Changing a minibinder against a Flavobacteriales GAF domain

A valine in one of the target's helices marks the middle of this site, with side chains from two binder helices gathered around it. The target is a GAF domain-containing protein from Flavobacteriales, possibly just one domain of it, and the binder is a 78-residue minibinder. All structures and binding effects reported here come from prediction, not measurement.

Target sequence: MKQHEESLAAIRQILNSDANTESKLTQIVSMVNSNYPKCIWVGFYFMNHETQMLHLGPYIGTTTEHTIIPFGKGICGQVAVSGETYVADNVQEESNYIACSLGVQAEIVVPIYDKEVLVAQLDIDSNTLSAFTDVDRMFLEEVCREIGNTIGNEMHLPSFVAQERSNSV

Starting binder: QSLYDIDFSSEAAREAMELVLAVLEGQLDPDDVERFARMGLDERAAQLKAMYDRMDPRRQANLVRVFRWQLEQAEAQQ

The predicted pose of the binder on its target:
Amino acid sequence: MKQHEESLAAIRQILNSDANTESKLTQIVSMVNSNYPKCIWVGFYFMNHETQMLHLGPYIGTTTEHTIIPFGKGICGQVAVSGETYVADNVQEESNYIACSLGVQAEIVVPIYDKEVLVAQLDIDSNTLSAFTDVDRMFLEEVCREIGNTIGNEMHLPSFVAQERSNSV
Amino acid sequence: QSLYDIDFSSEAAREAMELVLAVLEGQLDPDDVERFARMGLDERAAQLKAMYDRMDPRRQANLVRVFRWQLEQAEAQQ
């Protein structure tokens, strides 16, 4: 039995609990962060199809300035267009990389669908080159499939996501 | 709707196509990207359609949504 099967069982319990959507996603981010000790940032971005912007949702890691990301910009913006998982083994080799925090070496972005609609994505940064194996990718894709199948109908630009670009002034 | 419902002959459609291809090319290996950059307009449109045809229906629907939005932006700037 894989380690990931135990994590999936725990994630299903979170998804089926009485918590609201924001709390469920916050708990899932925490669990994913615990499974990857070398990860330095885990979070969700939500699709705004009317403006073609990604809006930051629940996350763990250093506070980011990238609260609103245009489709097409960065690895997250690339996945918003392609609709498929992207694994960057070395972010410095990616021409479309947007640095979220110091020390990021690798990134994975996994789409989340509600039926036929891309509603969100899970974004994970690591300080380790090639941090995300094929086994990790398959696990994270299953996590995102479970999210979409269970609460995806509540993830069409929900009110708890960032509404405007982060501003330190 | 479908990518095949779009008329690629206009300047706005060409601009939208190039923006979408630039993003999708980030997921191609380098040899294919360099080869595609040398293609003319008709060949690049055919390449976009070929990539689209290999996508599952969810990705296809998303790509059409993205393309139509980009087309509207390009038309608004002319």

That valine is target V81. Binder V23 and L24 reach it from helix 1, and N62 and V66 from helix 4. Helix 4 also meets target Y113 and E116 toward one end, and the stretch from H49 to Q52 toward the other.

The first design makes the change D29L in a binder loop, where the aspartate has no stable contact with the target. By the model's reckoning, the variant binds about as well as the starting design. The leucine finds no lasting partner either, and a new hydrogen bond from binder Q70 to target Q52 brings no clear benefit. The change is not kept.

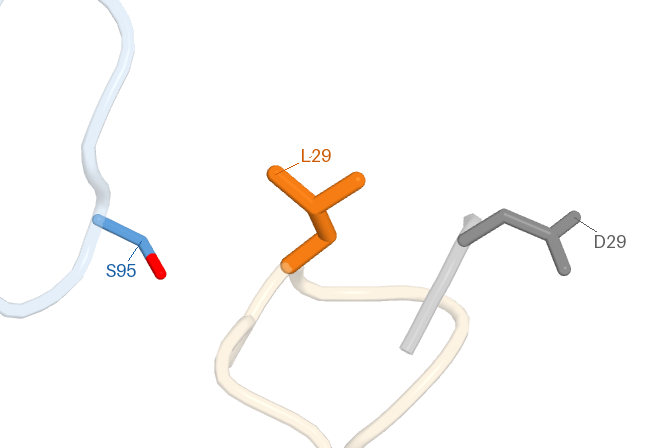
D29L near target S95, with the old binder overlaid on the new pose; in close-ups the old side chain is gray, the new one orange and target residues blue. Only one of the repeated predictions is pictured each time, with dashes for its possible hydrogen bonds; a bond that most other predictions lack is treated as absent in the text.

V66A shortens a helix 4 side chain that rests against target Q52, F71 and V81. With this change, the target is predicted to find the binder a far looser partner. Alanine only grazes Q52. Losing two methyl groups probably leaves a gap beside the nonpolar F71 and V81, and the valine stays.

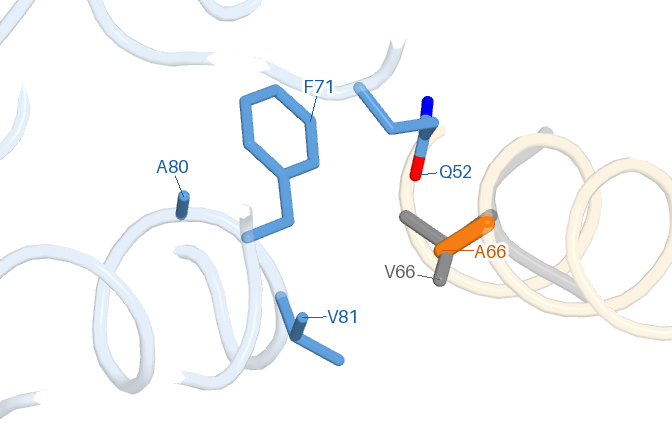
V66A with target Q52, F71, A80 and V81.

Next comes Q27K/R59Q/A61I. Binder Q27, in a loop, brushes target Q78 and Y86. On helix 4, R59 hydrogen-bonds to the S82 backbone, lies against G83 and E84 and forms a salt bridge with E84, while A61 just reaches E116. The binder carrying these changes outperforms the starting design in predicted binding and becomes the best design so far. K27 lightly touches Y86, E94 and S95, Q59 sits against G83 and hydrogen-bonds to its backbone, and I61 packs against E116. The salt bridge is gone, as is the contact of binder V66 with Q52. The larger side chain at 61 may add useful buried surface, but the credit cannot be divided among the three.

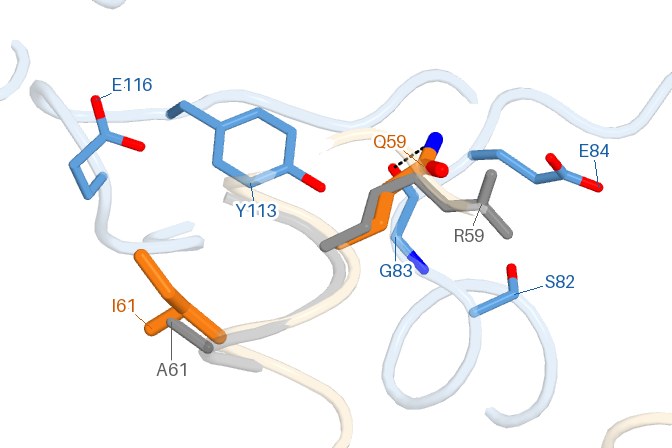
R59Q and A61I with target S82, G83, E84, Y113 and E116.

L28P alters the neighbor of binder K27, a loop leucine that skims target S95. The model reckons this variant a stronger binder than the best design so far, and it is carried forward on top of Q27K/R59Q/A61I. Proline makes no stable target contact, but in this design K27 hydrogen-bonds to the E93 backbone and packs against S95, and binder G26 makes a backbone hydrogen bond to S95. Proline restricts the backbone, so it may hold the loop in a shape that suits these contacts.

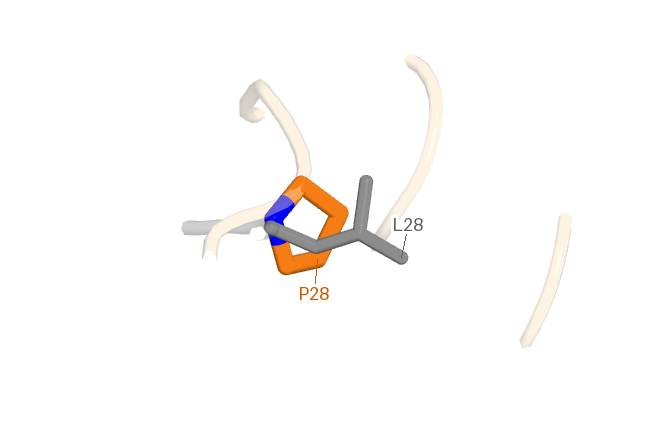
L28P, with no target residue close enough to draw.

D29L is now tried beside that proline, with the aspartate still making no stable target contact. The predicted result is a much looser partner for the target than the best design so far. L29 gains nothing, and binder K27 loses its hold on target E93 and S95. Since the same change was neutral earlier, the aspartate may matter only in the remodelled loop. D29 stays.

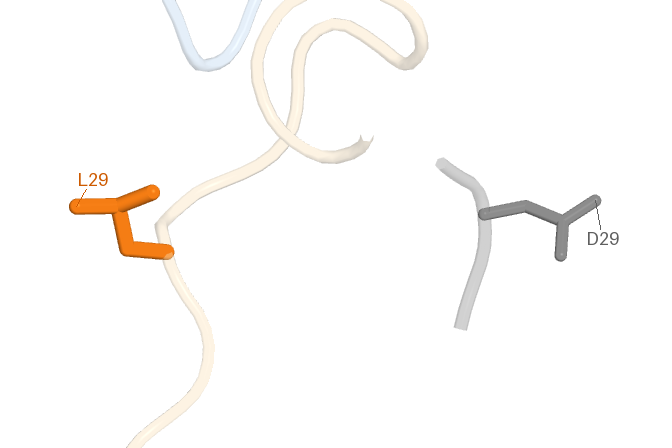
D29L, with the old binder overlaid on the new pose and no target residue close enough to draw.

E18L/D29L/W69F combines two positions without stable target contacts, E18 in helix 1 and D29, with W69 in helix 4. The tryptophan lies against target T51 and Q52 and hydrogen-bonds to the E50 backbone. This binder underperforms the best design so far in the prediction and is set aside. L18 stays off the target, L29 grazes K73, and binder K27 again loses E93 and S95. F69 keeps the packing but has no ring NH to donate a hydrogen bond. Either loss could contribute, and the contacts do not explain why the drop is smaller than with D29L alone.

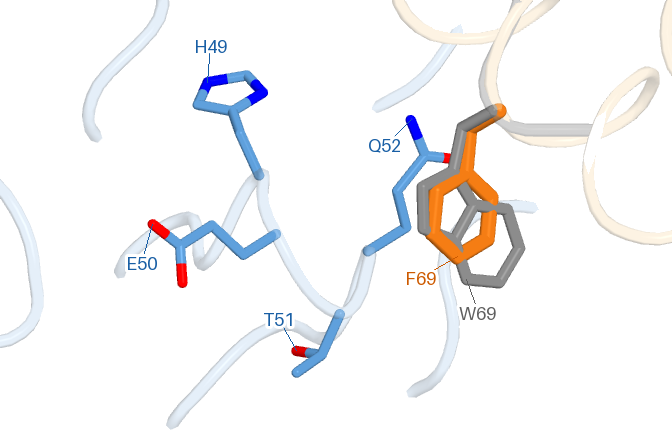
W69F with target H49, E50, T51 and Q52.

R58V/Q59H/W69E changes both ends of the contact face of helix 4. R58 packs against target Y113 and E116, Q59 engages G83, and W69 covers E50 to Q52. As modelled, the variant is a far weaker binder than the best design so far. None of the new residues holds a stable contact, and the pose shifts, taking binder L24 off V81 and G26 and K27 off S95. Disturbing both ends probably unseats the helix, though no single change can be blamed.

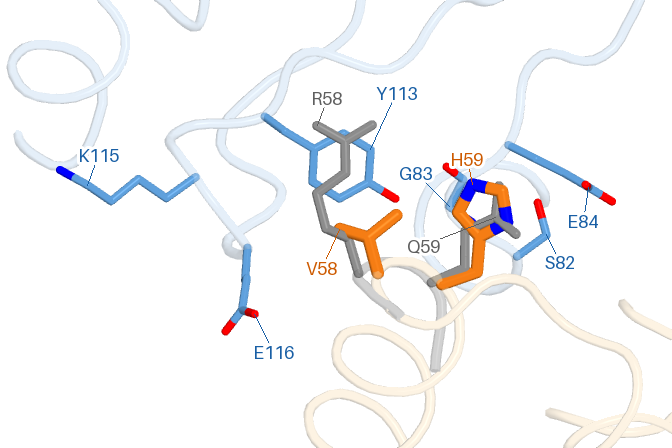
Q59H and R58V with target S82, G83, E84, Y113, K115 and E116.

W69T changes only the tryptophan that spans target E50, T51 and Q52. Built into the binder, it is expected to make a far looser partner. Threonine reaches only Q52, and binder Q59 loses its hydrogen bond to G83. Binder V66 and Q70 form new hydrogen bonds to Q52, but these do not compensate. A small side chain apparently cannot replace a broad ring that both covers this turn and bonds to its backbone.

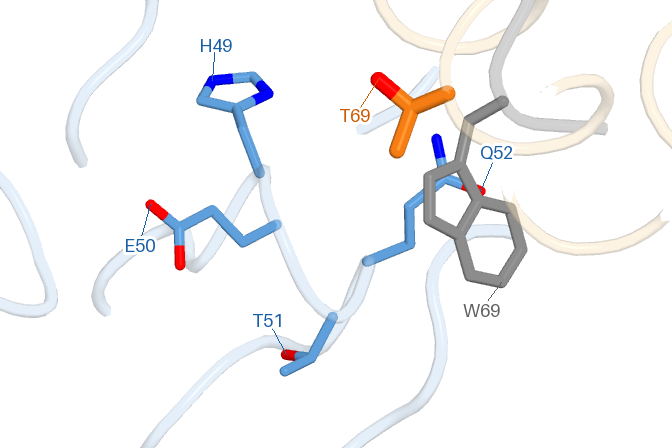
W69T with target H49, E50, T51 and Q52.

L24A trims the helix 1 leucine that lies against target V81 and S82. The binder carrying it falls far short of the best design so far in predicted binding. The model cannot place it on the target with confidence, so there are no new contacts to read. The leucine's nonpolar bulk is probably needed to cover V81.

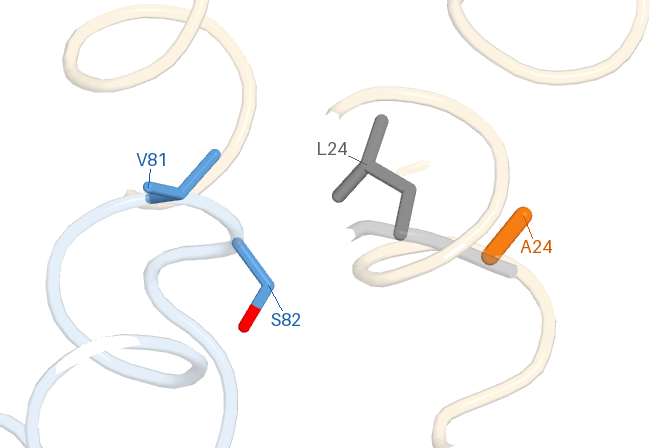
L24A overlaid on the earlier design's pose, with target V81 and S82.

L41D puts a charge in binder helix 3, where the leucine has no stable target contact. By the model's estimate, this is a much weaker binder than the best design so far. D41 also stays off the target, yet binder K27 and Q59 lose their hydrogen bonds to E93 and G83. The effect looks indirect: the leucine may support the binder's own fold, a job for which aspartate is poorly suited.

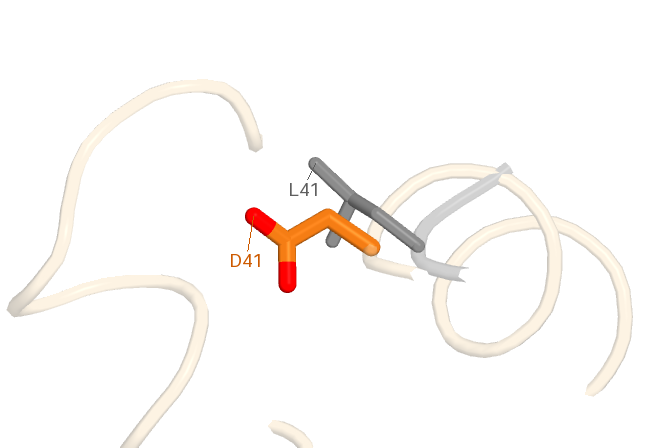
L41D, with no target residue close enough to draw.

L24M/R58S/Q59Y replaces the binder's contacts with target V81 and S82, with Y113 and E116, and with G83, respectively. The target is predicted to find this variant a far looser partner, and no reliable pose emerges. Methionine is more flexible than leucine, serine lacks arginine's reach, and tyrosine may crowd G83, but their effects cannot be separated.

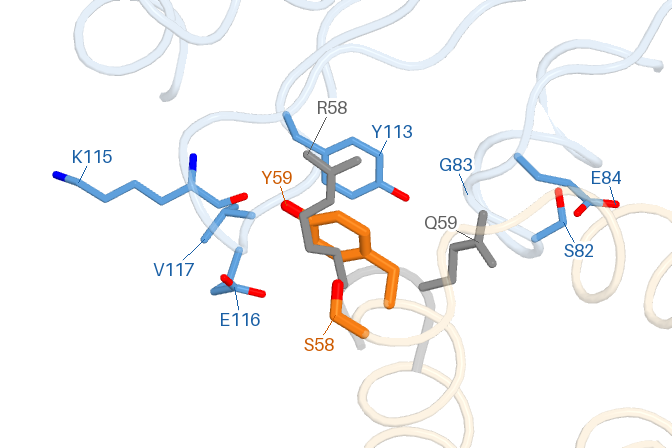
Q59Y and R58S overlaid on the earlier design's pose, with target S82, G83, E84, Y113, K115, E116 and V117.

R58Q tests on its own the arginine that lies along target Y113 and E116. This binder greatly underperforms the best design so far in the model, with no dependable placement. Glutamine is polar but shorter and uncharged. A long, positive side chain probably suits an aromatic ring next to a glutamate, which also fits the designs containing valine or serine here.

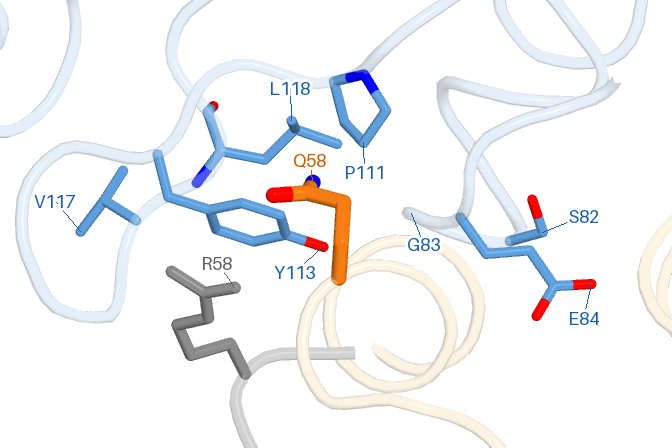
R58Q overlaid on the earlier design's pose, with target S82, G83, E84, P111, Y113, V117 and L118.

N62M changes the helix 4 asparagine that hydrogen-bonds to the backbone of target A80 and V81 and touches L118. The model rates the variant a far weaker binder than the best design so far and leaves its pose uncertain. Methionine could suit L118, but it cannot donate those hydrogen bonds, which likely help fix helix 4 against the target helix.

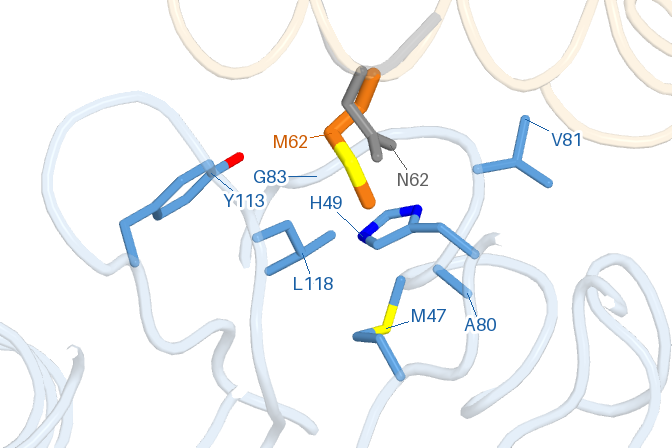
N62M overlaid on the earlier design's pose, with target M47, H49, A80, V81, G83, Y113 and L118.

L63R alters the next binder residue, a leucine that only brushes target V81. With it, the binder is expected to be a much looser partner, and the model settles on no trustworthy pose. So light a contact does not explain the loss. Arginine may bring bulk and charge into the nonpolar cluster around V81, or disturb the binder's own packing.

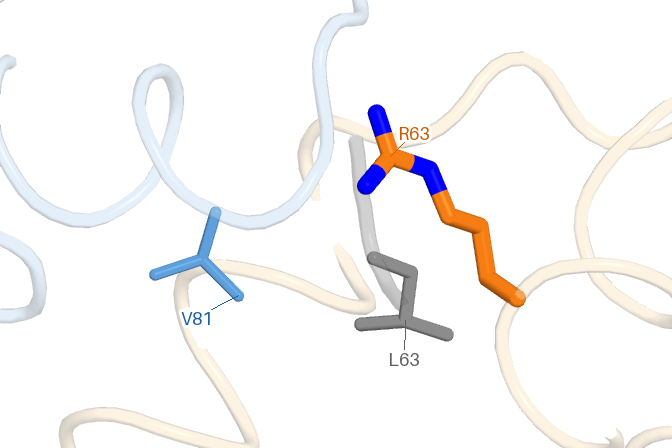
L63R overlaid on the earlier design's pose, with target V81.

G26R/L63W/V66T changes the loop glycine whose backbone bonds to target S95, the leucine at the edge of V81, and the valine against F71 and V81. The binder carrying it trails the best design so far by a wide margin in predicted binding, and its placement is unreliable. Arginine could strain a loop shaped around glycine, tryptophan could be too large, and threonine puts a hydroxyl against nonpolar residues. Any of these could contribute.

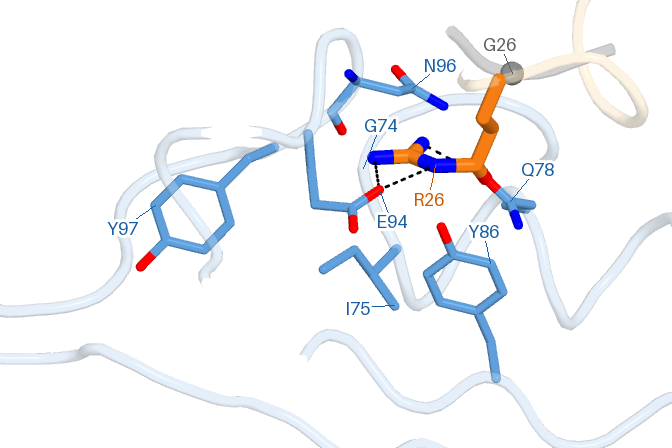
G26R with target G74, I75, Q78, Y86, E94, N96 and Y97.

R58D/Q59H/N62D alters the helix 4 residues that meet target Y113 and E116, G83, and A80, V81 and L118, respectively. By the model's reckoning, it is a far weaker binder than the best design so far, again without a credible pose. D58 would bring a negative charge near E116, and D62 cannot donate hydrogen bonds to backbone carbonyls. Both ideas agree with the single changes at these positions, while histidine's share remains unknown.

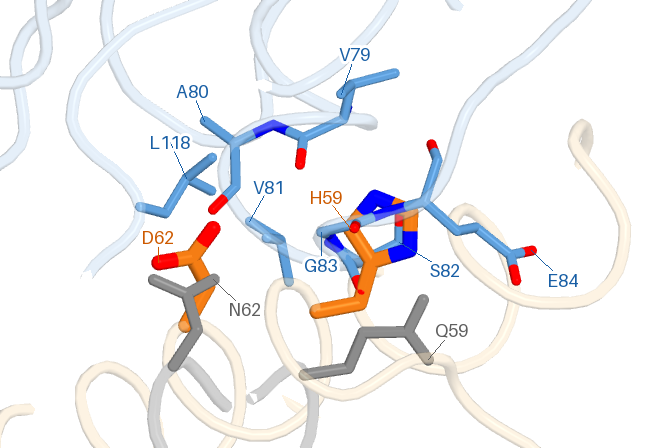
N62D and Q59H overlaid on the earlier design's pose, with target V79, A80, V81, S82, G83, E84 and L118.

V23G removes the helix 1 side chain that fits against target G72, Q78 and V81. The predicted result is a looser partner than the best design so far, though the loss is smaller than for L24A. Glycine only skims G72, Q78 and N96. Binder K27 gains backbone hydrogen bonds with S95 but loses its bond to E93, and G26 loses its bond to S95. The loop's adjustment seems not to make up for the missing packing, and the valine stays.

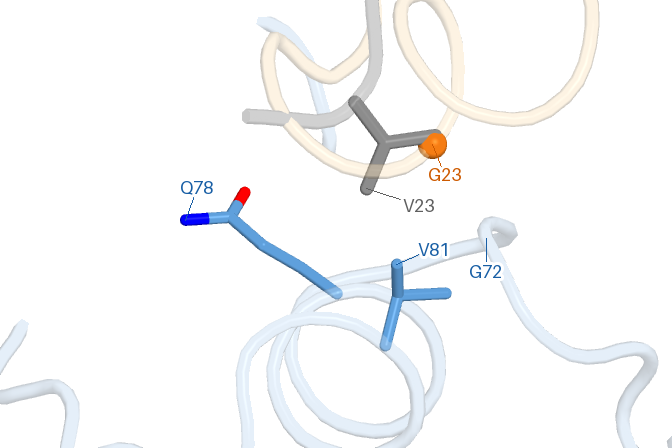
V23G with target G72, Q78 and V81.

The best design overall carries Q27K/L28P/R59Q/A61I. It is predicted to bind better than the start, and its interface is modelled with confidence.

Final binder: QSLYDIDFSSEAAREAMELVLAVLEGKPDPDDVERFARMGLDERAAQLKAMYDRMDPRQQINLVRVFRWQLEQAEAQQ

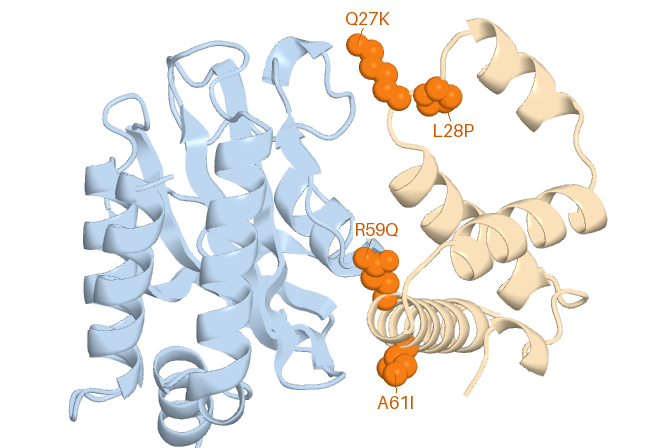
The whole final complex, with the target pale blue, the binder pale orange and side chains that differ from the start as orange spheres.

The predictions favor nonpolar cover for target V81 and its surroundings, supplied by valine at binder positions 23 and 66 and leucine at 24 and 63. Along helix 4 they favor a long, positive arginine at 58 against target Y113 and E116, a compact hydrogen-bond donor in asparagine at 62 for the A80 and V81 backbone, and tryptophan at 69 across E50 to Q52. Binder K27, Q59 and I61 are favored as a set, and proline at 28 appears to help the loop meet target E93 and S95.

The predictions argue against shrinking binder 23, 24, 66 or 69, giving up the arginine at 58 or the donor at 62, and putting charge at 41 or 63. They also favor keeping D29 once the loop carries K27 and P28, even though it makes no stable contact with the target.